Scientist: The target is a DUF2314 domain-containing protein from Burkholderiales.

Target sequence: MRRMKNLDRFAQFSVLALTSFCCQAQLNTPYASAQENIKYFNEALAQPEKSDHFRILVEVQRGKLSEHFWLNRVRLDGNVYVAKLETVPRFATDLKLGQELRVEAKDVRDWNYQDRVTRTIYGHFNTCAEFKALPPEEATEQMSYWNVACKPKK

Starting minibinder: MEEERRIRVTVYYVDKNGRVLRVEEEEYPENSPYSAIKVRDEDGRIVIRARRIPNSPDKLIVEVL

Predicted complex (target, then binder):
Amino acid sequence: MRRMKNLDRFAQFSVLALTSFCCQAQLNTPYASAQENIKYFNEALAQPEKSDHFRILVEVQRGKLSEHFWLNRVRLDGNVYVAKLETVPRFATDLKLGQELRVEAKDVRDWNYQDRVTRTIYGHFNTCAEFKALPPEEATEQMSYWNVACKPKK
Amino acid sequence: MEEERRIRVTVYYVDKNGRVLRVEEEEYPENSPYSAIKVRDEDGRIVIRARRIPNSPDKLIVEVL
Repeated sequence: MRRMKNLDRFAQFSVLALTSFCCQAQLNTPYASAQENIKYFNEALAQPEKSDHFRILVEVQRGKLSEHFWLNRVRLDGNVYVAKLETVPRFATDLKLGQELRVEAKDVRDWNYQDRVTRTIYGHFNTCAEFKALPPEEATEQMSYWNVACKPKK
Repeated sequence: MEEERRIRVTVYYVDKNGRVLRVEEEEYPENSPYSAIKVRDEDGRIVIRARRIPNSPDKLIVEVL
């Protein structure tokens, strides 16, 4: 009993086990911030006339390495996110550009979306942590250039 | 992926000393401030990390740590 064809395990892994490394020792991590605030992503997702470019970040394990990917075209199917890979992987080469993945909320590492009118980007907790580690003037320049608010809308 | 325009980005692979190892051209979404390229080893250490250059949306640095 081989338990499984790689495709079968990949499909279940995509739904159930995108948690290859728990950040249990990291207090105030961007991953924790994204999880704590994911309700605002869901509220925005329910109002696609006001926001667009919905993305979620996931982490996929391959061998001894794990790789992060942004997925776009996000929708909810019940309590599960369904989204498409927006980049070509460097190590997880079994995944294809545009491939649809199913992701449970607990497995979302980050998220972002954009206001249709102001083009302000909300979420992006990992990016915002990097900005906040810069000198204040540089952090302001980065957030202004990319139009990233570094907080939930409202 | 058909909704967002993709742009050509010059990707600089650098080592931990800042030496350029290679340069490639890739396509990325225009309106994303980052491609969150991070690779971790089994201990959770980041071994590859990408960052964008301020005011240079067509450039990406990929650090091999």

Colleague: Every structure here is computed, and every statement about binding comes from a prediction rather than a measurement.

Scientist: What does Tyr13→Leu do in the binder's first strand?

Colleague: Predicted affinity stays about level. Tyrosine hydrogen-bonds to the target's Arg90, whereas leucine has no hydroxyl and only grazes it. That bond appears dispensable, and the starting design remains the incumbent.

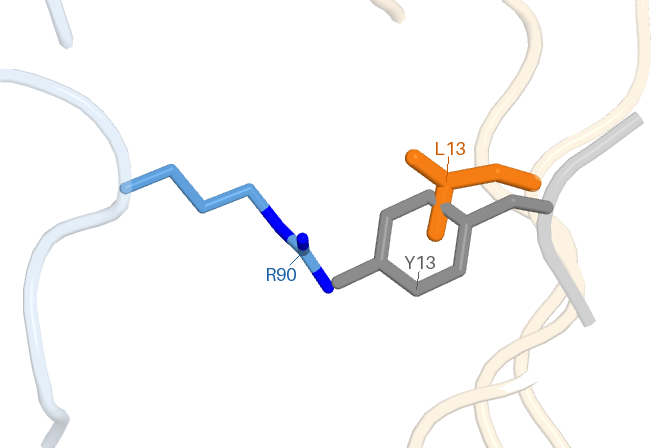
Tyr13→Leu beside the target's Arg90, with the old side chain gray, the new one orange and target residues blue. Dashes in these pictures mark polar contacts in a single prediction; some don't hold up in repeat predictions, and the text doesn't count them.

Scientist: And Asp41→Trp, in the loop after the third strand?

Colleague: It is expected to hurt. Aspartate only brushes the target's Lys64 and Leu65, and with tryptophan the complex cannot be modelled reliably. A bulky ring may suit this loop poorly, but the contacts don't establish a cause.

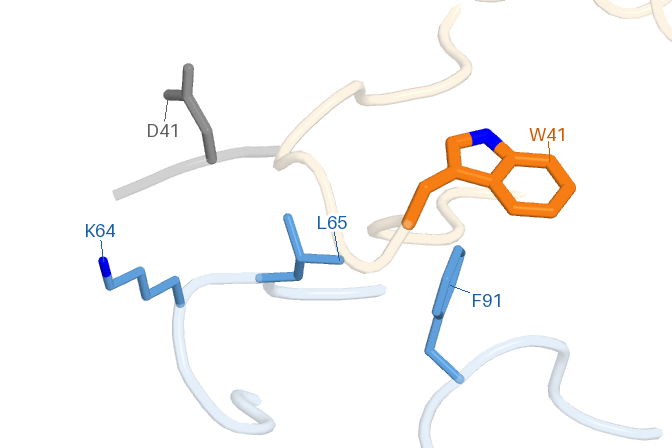
Asp41→Trp laid onto the earlier design's pose, with the target's Lys64, Leu65 and Phe91.

Scientist: What about Ala36→Glu, in the third strand itself?

Colleague: There is no clear predicted difference. Alanine rests against the target's Leu57 and Trp70. Glutamate keeps Trp70, gives up Leu57 and hydrogen-bonds to His124 and Thr127. The cost of stripping water from a charged group may offset those bonds. Alanine stays.

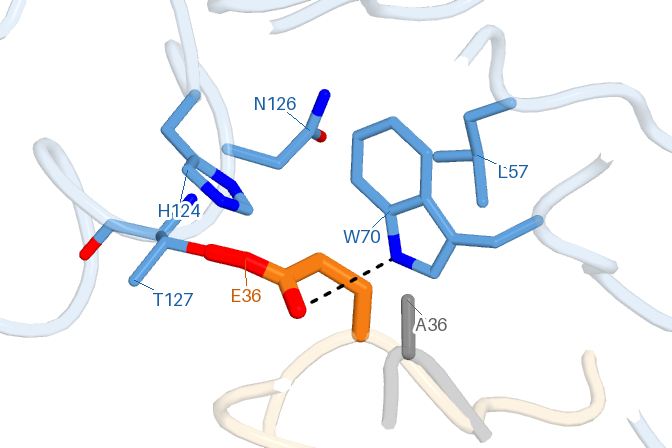
Ala36→Glu among the target's Leu57, Trp70, His124, Asn126 and Thr127.

Scientist: Further along that strand, how does Arg40→Tyr fare?

Colleague: Predicted binding holds steady. Arginine makes a salt bridge with the target's Glu59 and a hydrogen bond to its Tyr31. Tyrosine trades these for contact with His68, while the backbone pairing with Ser66 survives. The main chain may matter more here than the side chain. The incumbent stands.

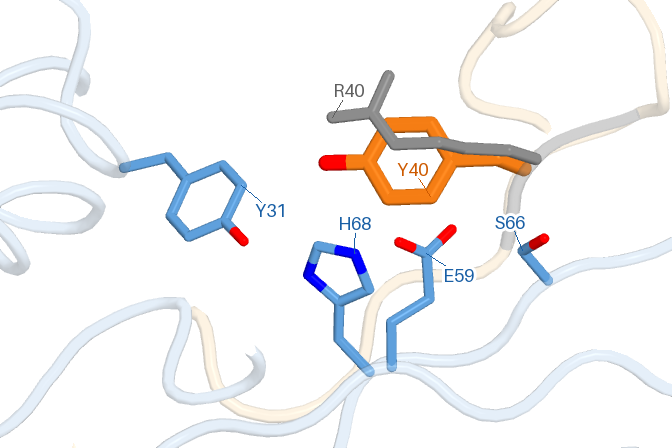
Arg40→Tyr with the target's Tyr31, Glu59, Ser66 and His68.

Scientist: What happens with Glu3→Leu + Pro29→Val + Pro33→Ala?

Colleague: Together they give a predicted loss. In the incumbent, Glu3 of the opening loop skims the target's Arg73, Pro29 in the second strand lies against Glu86, and Pro33 in the following loop meets His124 and Trp146. The variant has no trustworthy placement. Removing prolines could loosen the backbone, but no single change can be blamed.

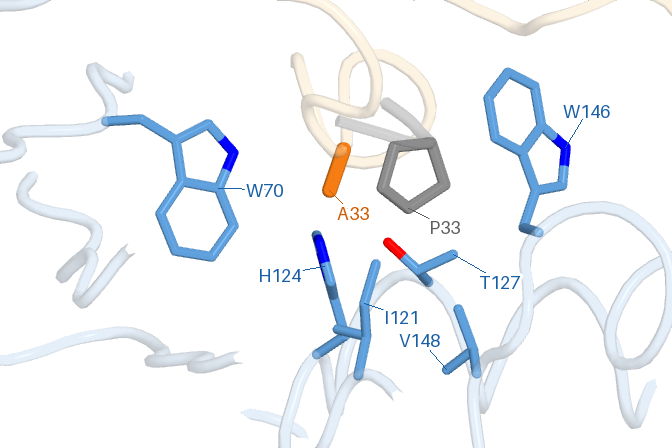
Pro33→Ala laid onto the earlier design's pose, near the target's Trp70, His124, Thr127 and Trp146.

Scientist: And Pro29→Asp on its own?

Colleague: Predicted affinity falls. Aspartate forms a salt bridge with the target's Arg55, and the binder's Asn31 and Ser32 gain hydrogen bonds to the target. However, it puts a negative charge beside Glu86, where proline rested uncharged. Repulsion or the loss of proline's rigidity may outweigh the additions, so proline stays.

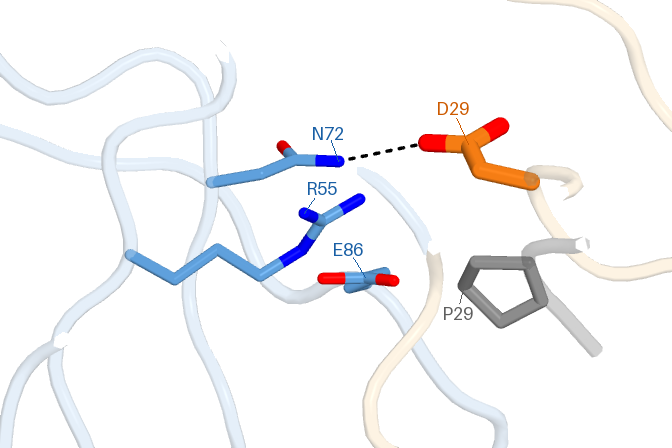
Pro29→Asp with the target's Arg55, Asn72 and Glu86.

Scientist: Back in the third strand, what does Ile37→Tyr do?

Colleague: It is predicted to strengthen binding. Isoleucine leans on the target's Arg90. Tyrosine keeps that contact and also reaches Glu67, lying against it and forming a hydrogen bond. A flat ring with a polar tip plausibly suits this charged patch. This design becomes the incumbent.

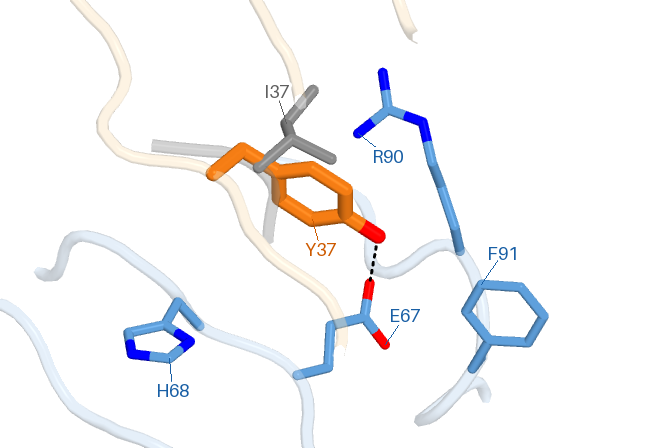
Ile37→Tyr among the target's Glu67, His68, Arg90 and Phe91.

Scientist: With Tyr37 in place, what about Pro29→Lys?

Colleague: The predicted loss is large. Lysine finds no lasting partner, even though proline's neighbor on the target, Glu86, is acidic. The binder's Arg6 also loses its bond to the Glu86 backbone, and its Lys38 loses a backbone bond to His68. Both charges fare poorly here, which suggests that proline's shape is what counts, and it is retained.

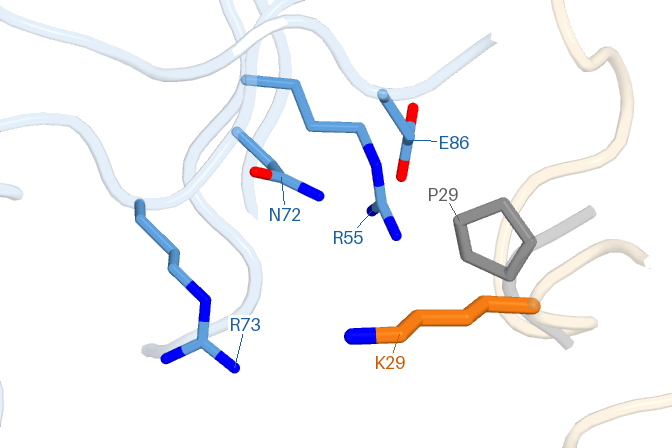
Pro29→Lys with the target's Arg55, Asn72, Arg73 and Glu86.

Scientist: How about Ile53→Val, in the loop after the fourth strand?

Colleague: That one is expected to help, and it becomes the incumbent. Neither side chain keeps steady contact with the target, so the contacts don't explain the gain. An indirect effect on the loop's shape is possible.

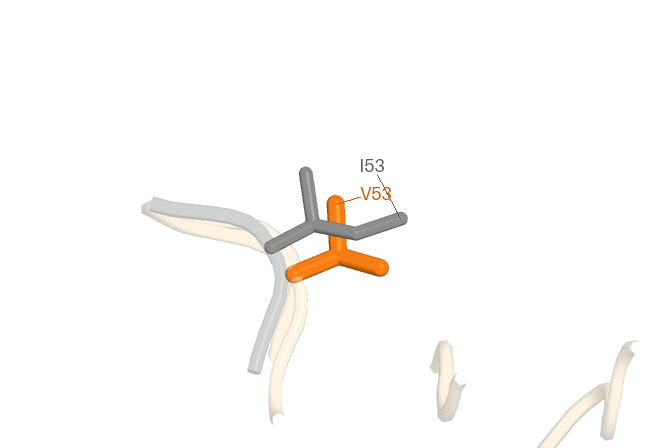
Ile53→Val, with no target residue close enough to be drawn.

Scientist: What comes of Val39→His in the third strand?

Colleague: Predicted affinity falls sharply. Valine nestles among the target's Leu65, Glu67 and Phe91, and histidine loses Leu65. The binder's Ser35, Tyr37 and Lys38 also lose hydrogen bonds, to Trp70, Glu67 and His68 respectively. A larger, polar ring probably fits this mostly hydrophobic spot badly and disturbs the strand. Valine stays.

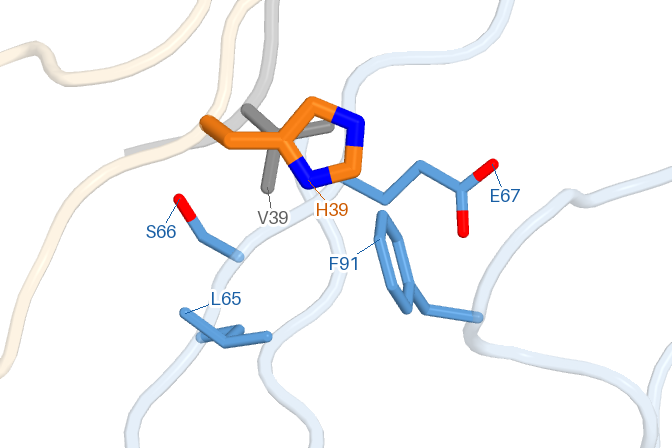
Val39→His with the target's Leu65, Ser66, Glu67 and Phe91.

Scientist: And Glu4→Thr + Arg6→Tyr + Val39→Trp?

Colleague: The combination is predicted to weaken binding greatly. In the opening loop, Thr4 swaps glutamate's salt bridge with the target's Arg55 for a hydrogen bond to Asn72. In the first strand, Tyr6 still bonds to the Glu86 backbone but loses Leu97. Trp39 loses Leu65, as histidine does. That echo makes bulk at position 39 a suspect, though this design cannot isolate it. None of these changes is kept.

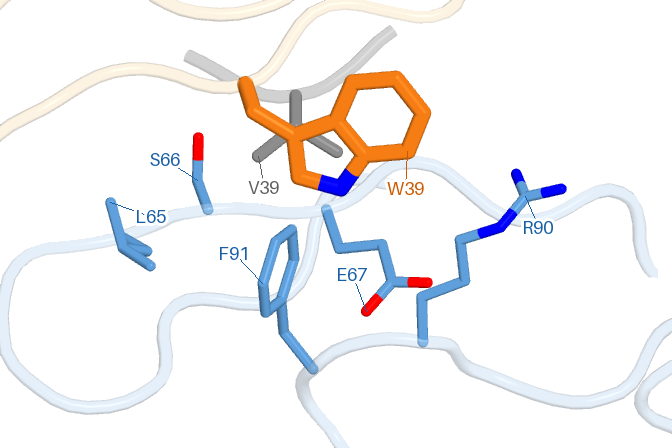
Val39→Trp with the target's Leu65, Ser66, Glu67, Arg90 and Phe91.

Scientist: In the loop holding Val53, what does Asn55→Asp do?

Colleague: It is expected to hurt, so asparagine remains. The neutral amide lies against the target's Tyr145. Aspartate is nearly the same shape, yet it loses that contact and sits near Glu141, making charge repulsion a likely explanation.

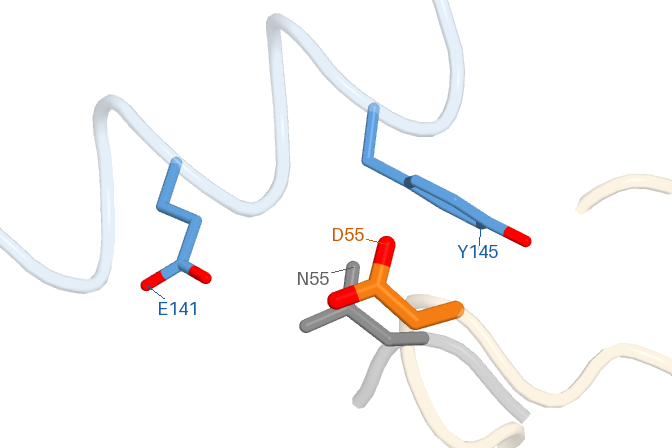
Asn55→Asp with the target's Glu141 and Tyr145.

Scientist: What about Ile48→Pro + Ser56→Asn + Leu60→Tyr?

Colleague: A large predicted loss follows, and the incumbent stands. Ile48 in the fourth strand sits against the target's Phe91, while Ser56 in the loop and Leu60 in the fifth strand only graze Tyr145 and Arg90. The variant's position on the target is too uncertain to interpret. Proline lacks a backbone NH and could disrupt the sheet, but the other changes may contribute.

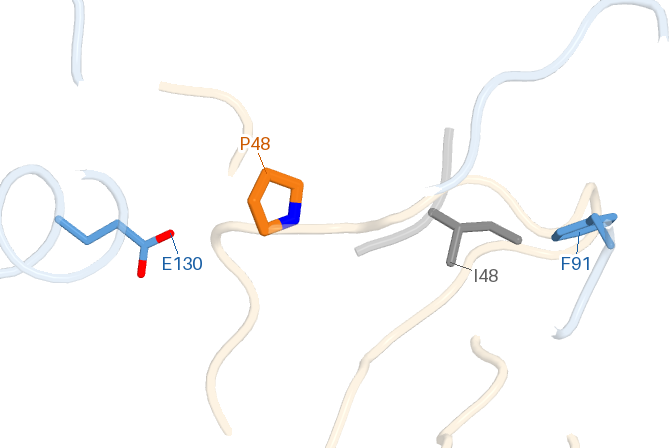
Ile48→Pro laid onto the earlier design's pose, with the target's Phe91 and Glu130.

Scientist: What if the opening loop reverses a charge, with Glu4→Lys?

Colleague: Predicted affinity is essentially unchanged. Glutamate bridges to the target's Arg55 but sits near the like-charged Glu86. Lysine touches His53 and has its own like-charged neighbor in Arg55. With both charges nearby, this patch may favor neither. Glutamate stays.

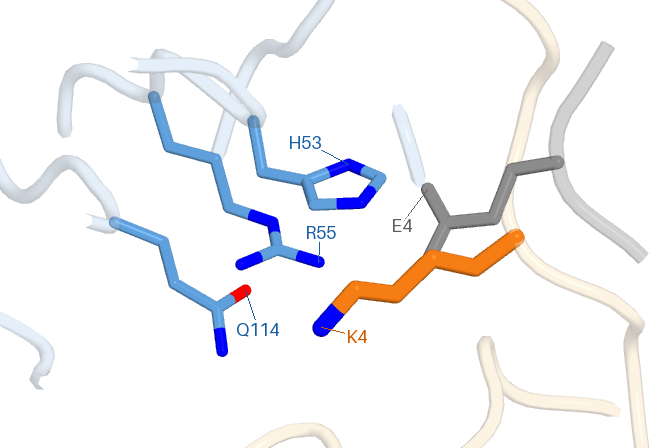
Glu4→Lys with the target's His53, Arg55 and Gln114.

Scientist: Returning to the third strand, how does Arg40→Leu do?

Colleague: It is expected neither to help nor to hurt. Leucine gives up the hydrogen bond to the target's Tyr31, meets His68 and preserves the backbone pairing with Ser66, much as tyrosine does. Elsewhere, the binder's Tyr37 shifts from Glu67 to Phe69. The incumbent is unchanged.

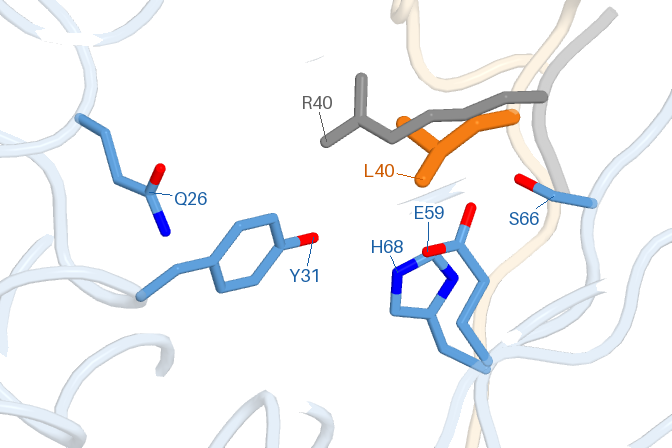
Arg40→Leu with the target's Gln26, Tyr31, Glu59, Ser66 and His68.

Scientist: And Tyr28→Leu + Ser35→Glu + Arg40→Val?

Colleague: Predicted affinity rises, and all three carry forward. In the second strand, Leu28 loses tyrosine's hydrogen bond to the target's Arg90 and only brushes Thr87. In the loop, Glu35 keeps the backbone bond to Trp70 but loses Thr127 and sits near the like-charged Glu130. Val40, a natural strand former, gives up Tyr31 but rests on Ser66 and keeps the backbone pairing.

Elsewhere, the binder's Tyr34 gains a hydrogen bond to the target's Glu130 and contact with Trp146, and its Arg51 forms a salt bridge with Glu130. These may outweigh the losses, which include Tyr37's bond to Glu67, but no single change can take the credit.

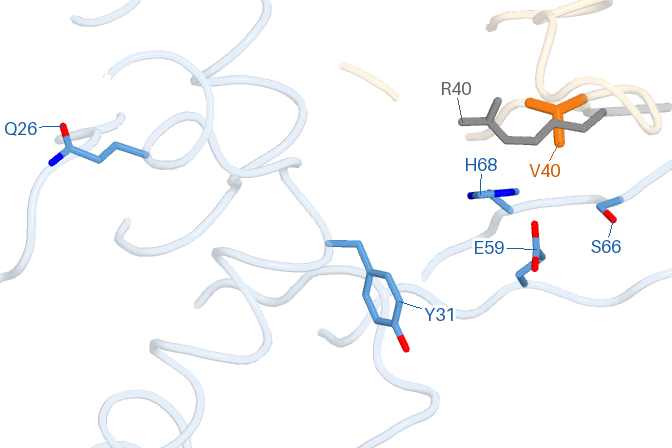
Arg40→Val with the target's Gln26, Tyr31, Glu59, Ser66 and His68.

Scientist: What does Arg52→Gln do, just after the fourth strand?

Colleague: It is predicted to weaken binding, so arginine stays. Both side chains lie against the target's Trp146, but glutamine lacks the positive charge that can attract an aromatic ring, which may explain the drop. The binder's Glu3 also loses its salt bridge with the target's Arg73.

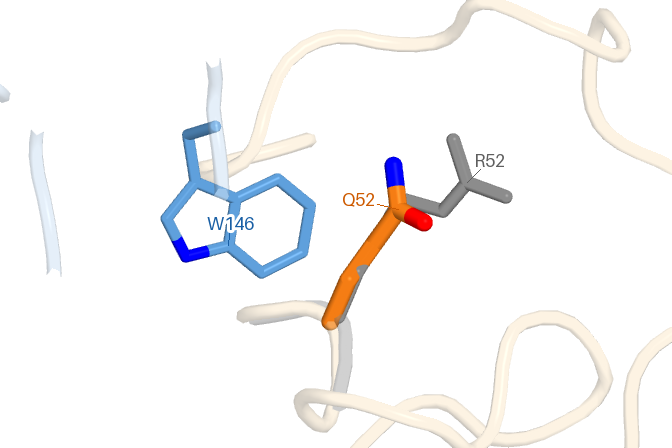
Arg52→Gln beside the target's Trp146.

Scientist: Which design comes out best overall?

Colleague: The one carrying Tyr28→Leu + Ser35→Glu + Ile37→Tyr + Arg40→Val + Ile53→Val. It is predicted to bind far better than the start, and its interface is modelled with confidence.

Final sequence: MEEERRIRVTVYYVDKNGRVLRVEEEELPENSPYEAYKVVDEDGRIVIRARRVPNSPDKLIVEVL

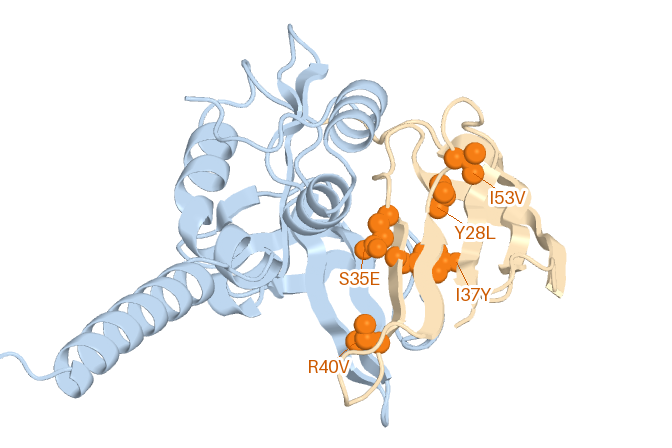
The whole final complex, with the target pale blue, the binder pale orange and the side chains that differ from the start as orange spheres.

Scientist: So what does this target want from a binder?

Colleague: The predictions favor a strand and adjoining loop that pair with the target's backbone, through binder residues 38, 40 and 42 opposite His68, Ser66 and Lys64. Along that strand, they favor tyrosine at 37 against the target's Arg90 and a compact hydrophobic valine at 39 between Leu65 and Phe91. Position 40 accepts varied side chains.

On the target's helices, the favored design sets Tyr34 and Arg51 against Glu130, Arg52 against Trp146, and a neutral Asn55 against Tyr145. The predictions also prefer proline at binder position 29, beside the target's Glu86, and valine at 53 for reasons that remain unclear.

They disfavor rings at binder position 39, either charge at 29, tryptophan at 41, glutamine at 52 and an acid at 55. Proline in the fourth strand is suspect too. Extra hydrogen bonds or salt bridges alone do not guarantee a predicted gain, and keeping the strand well seated appears to matter more.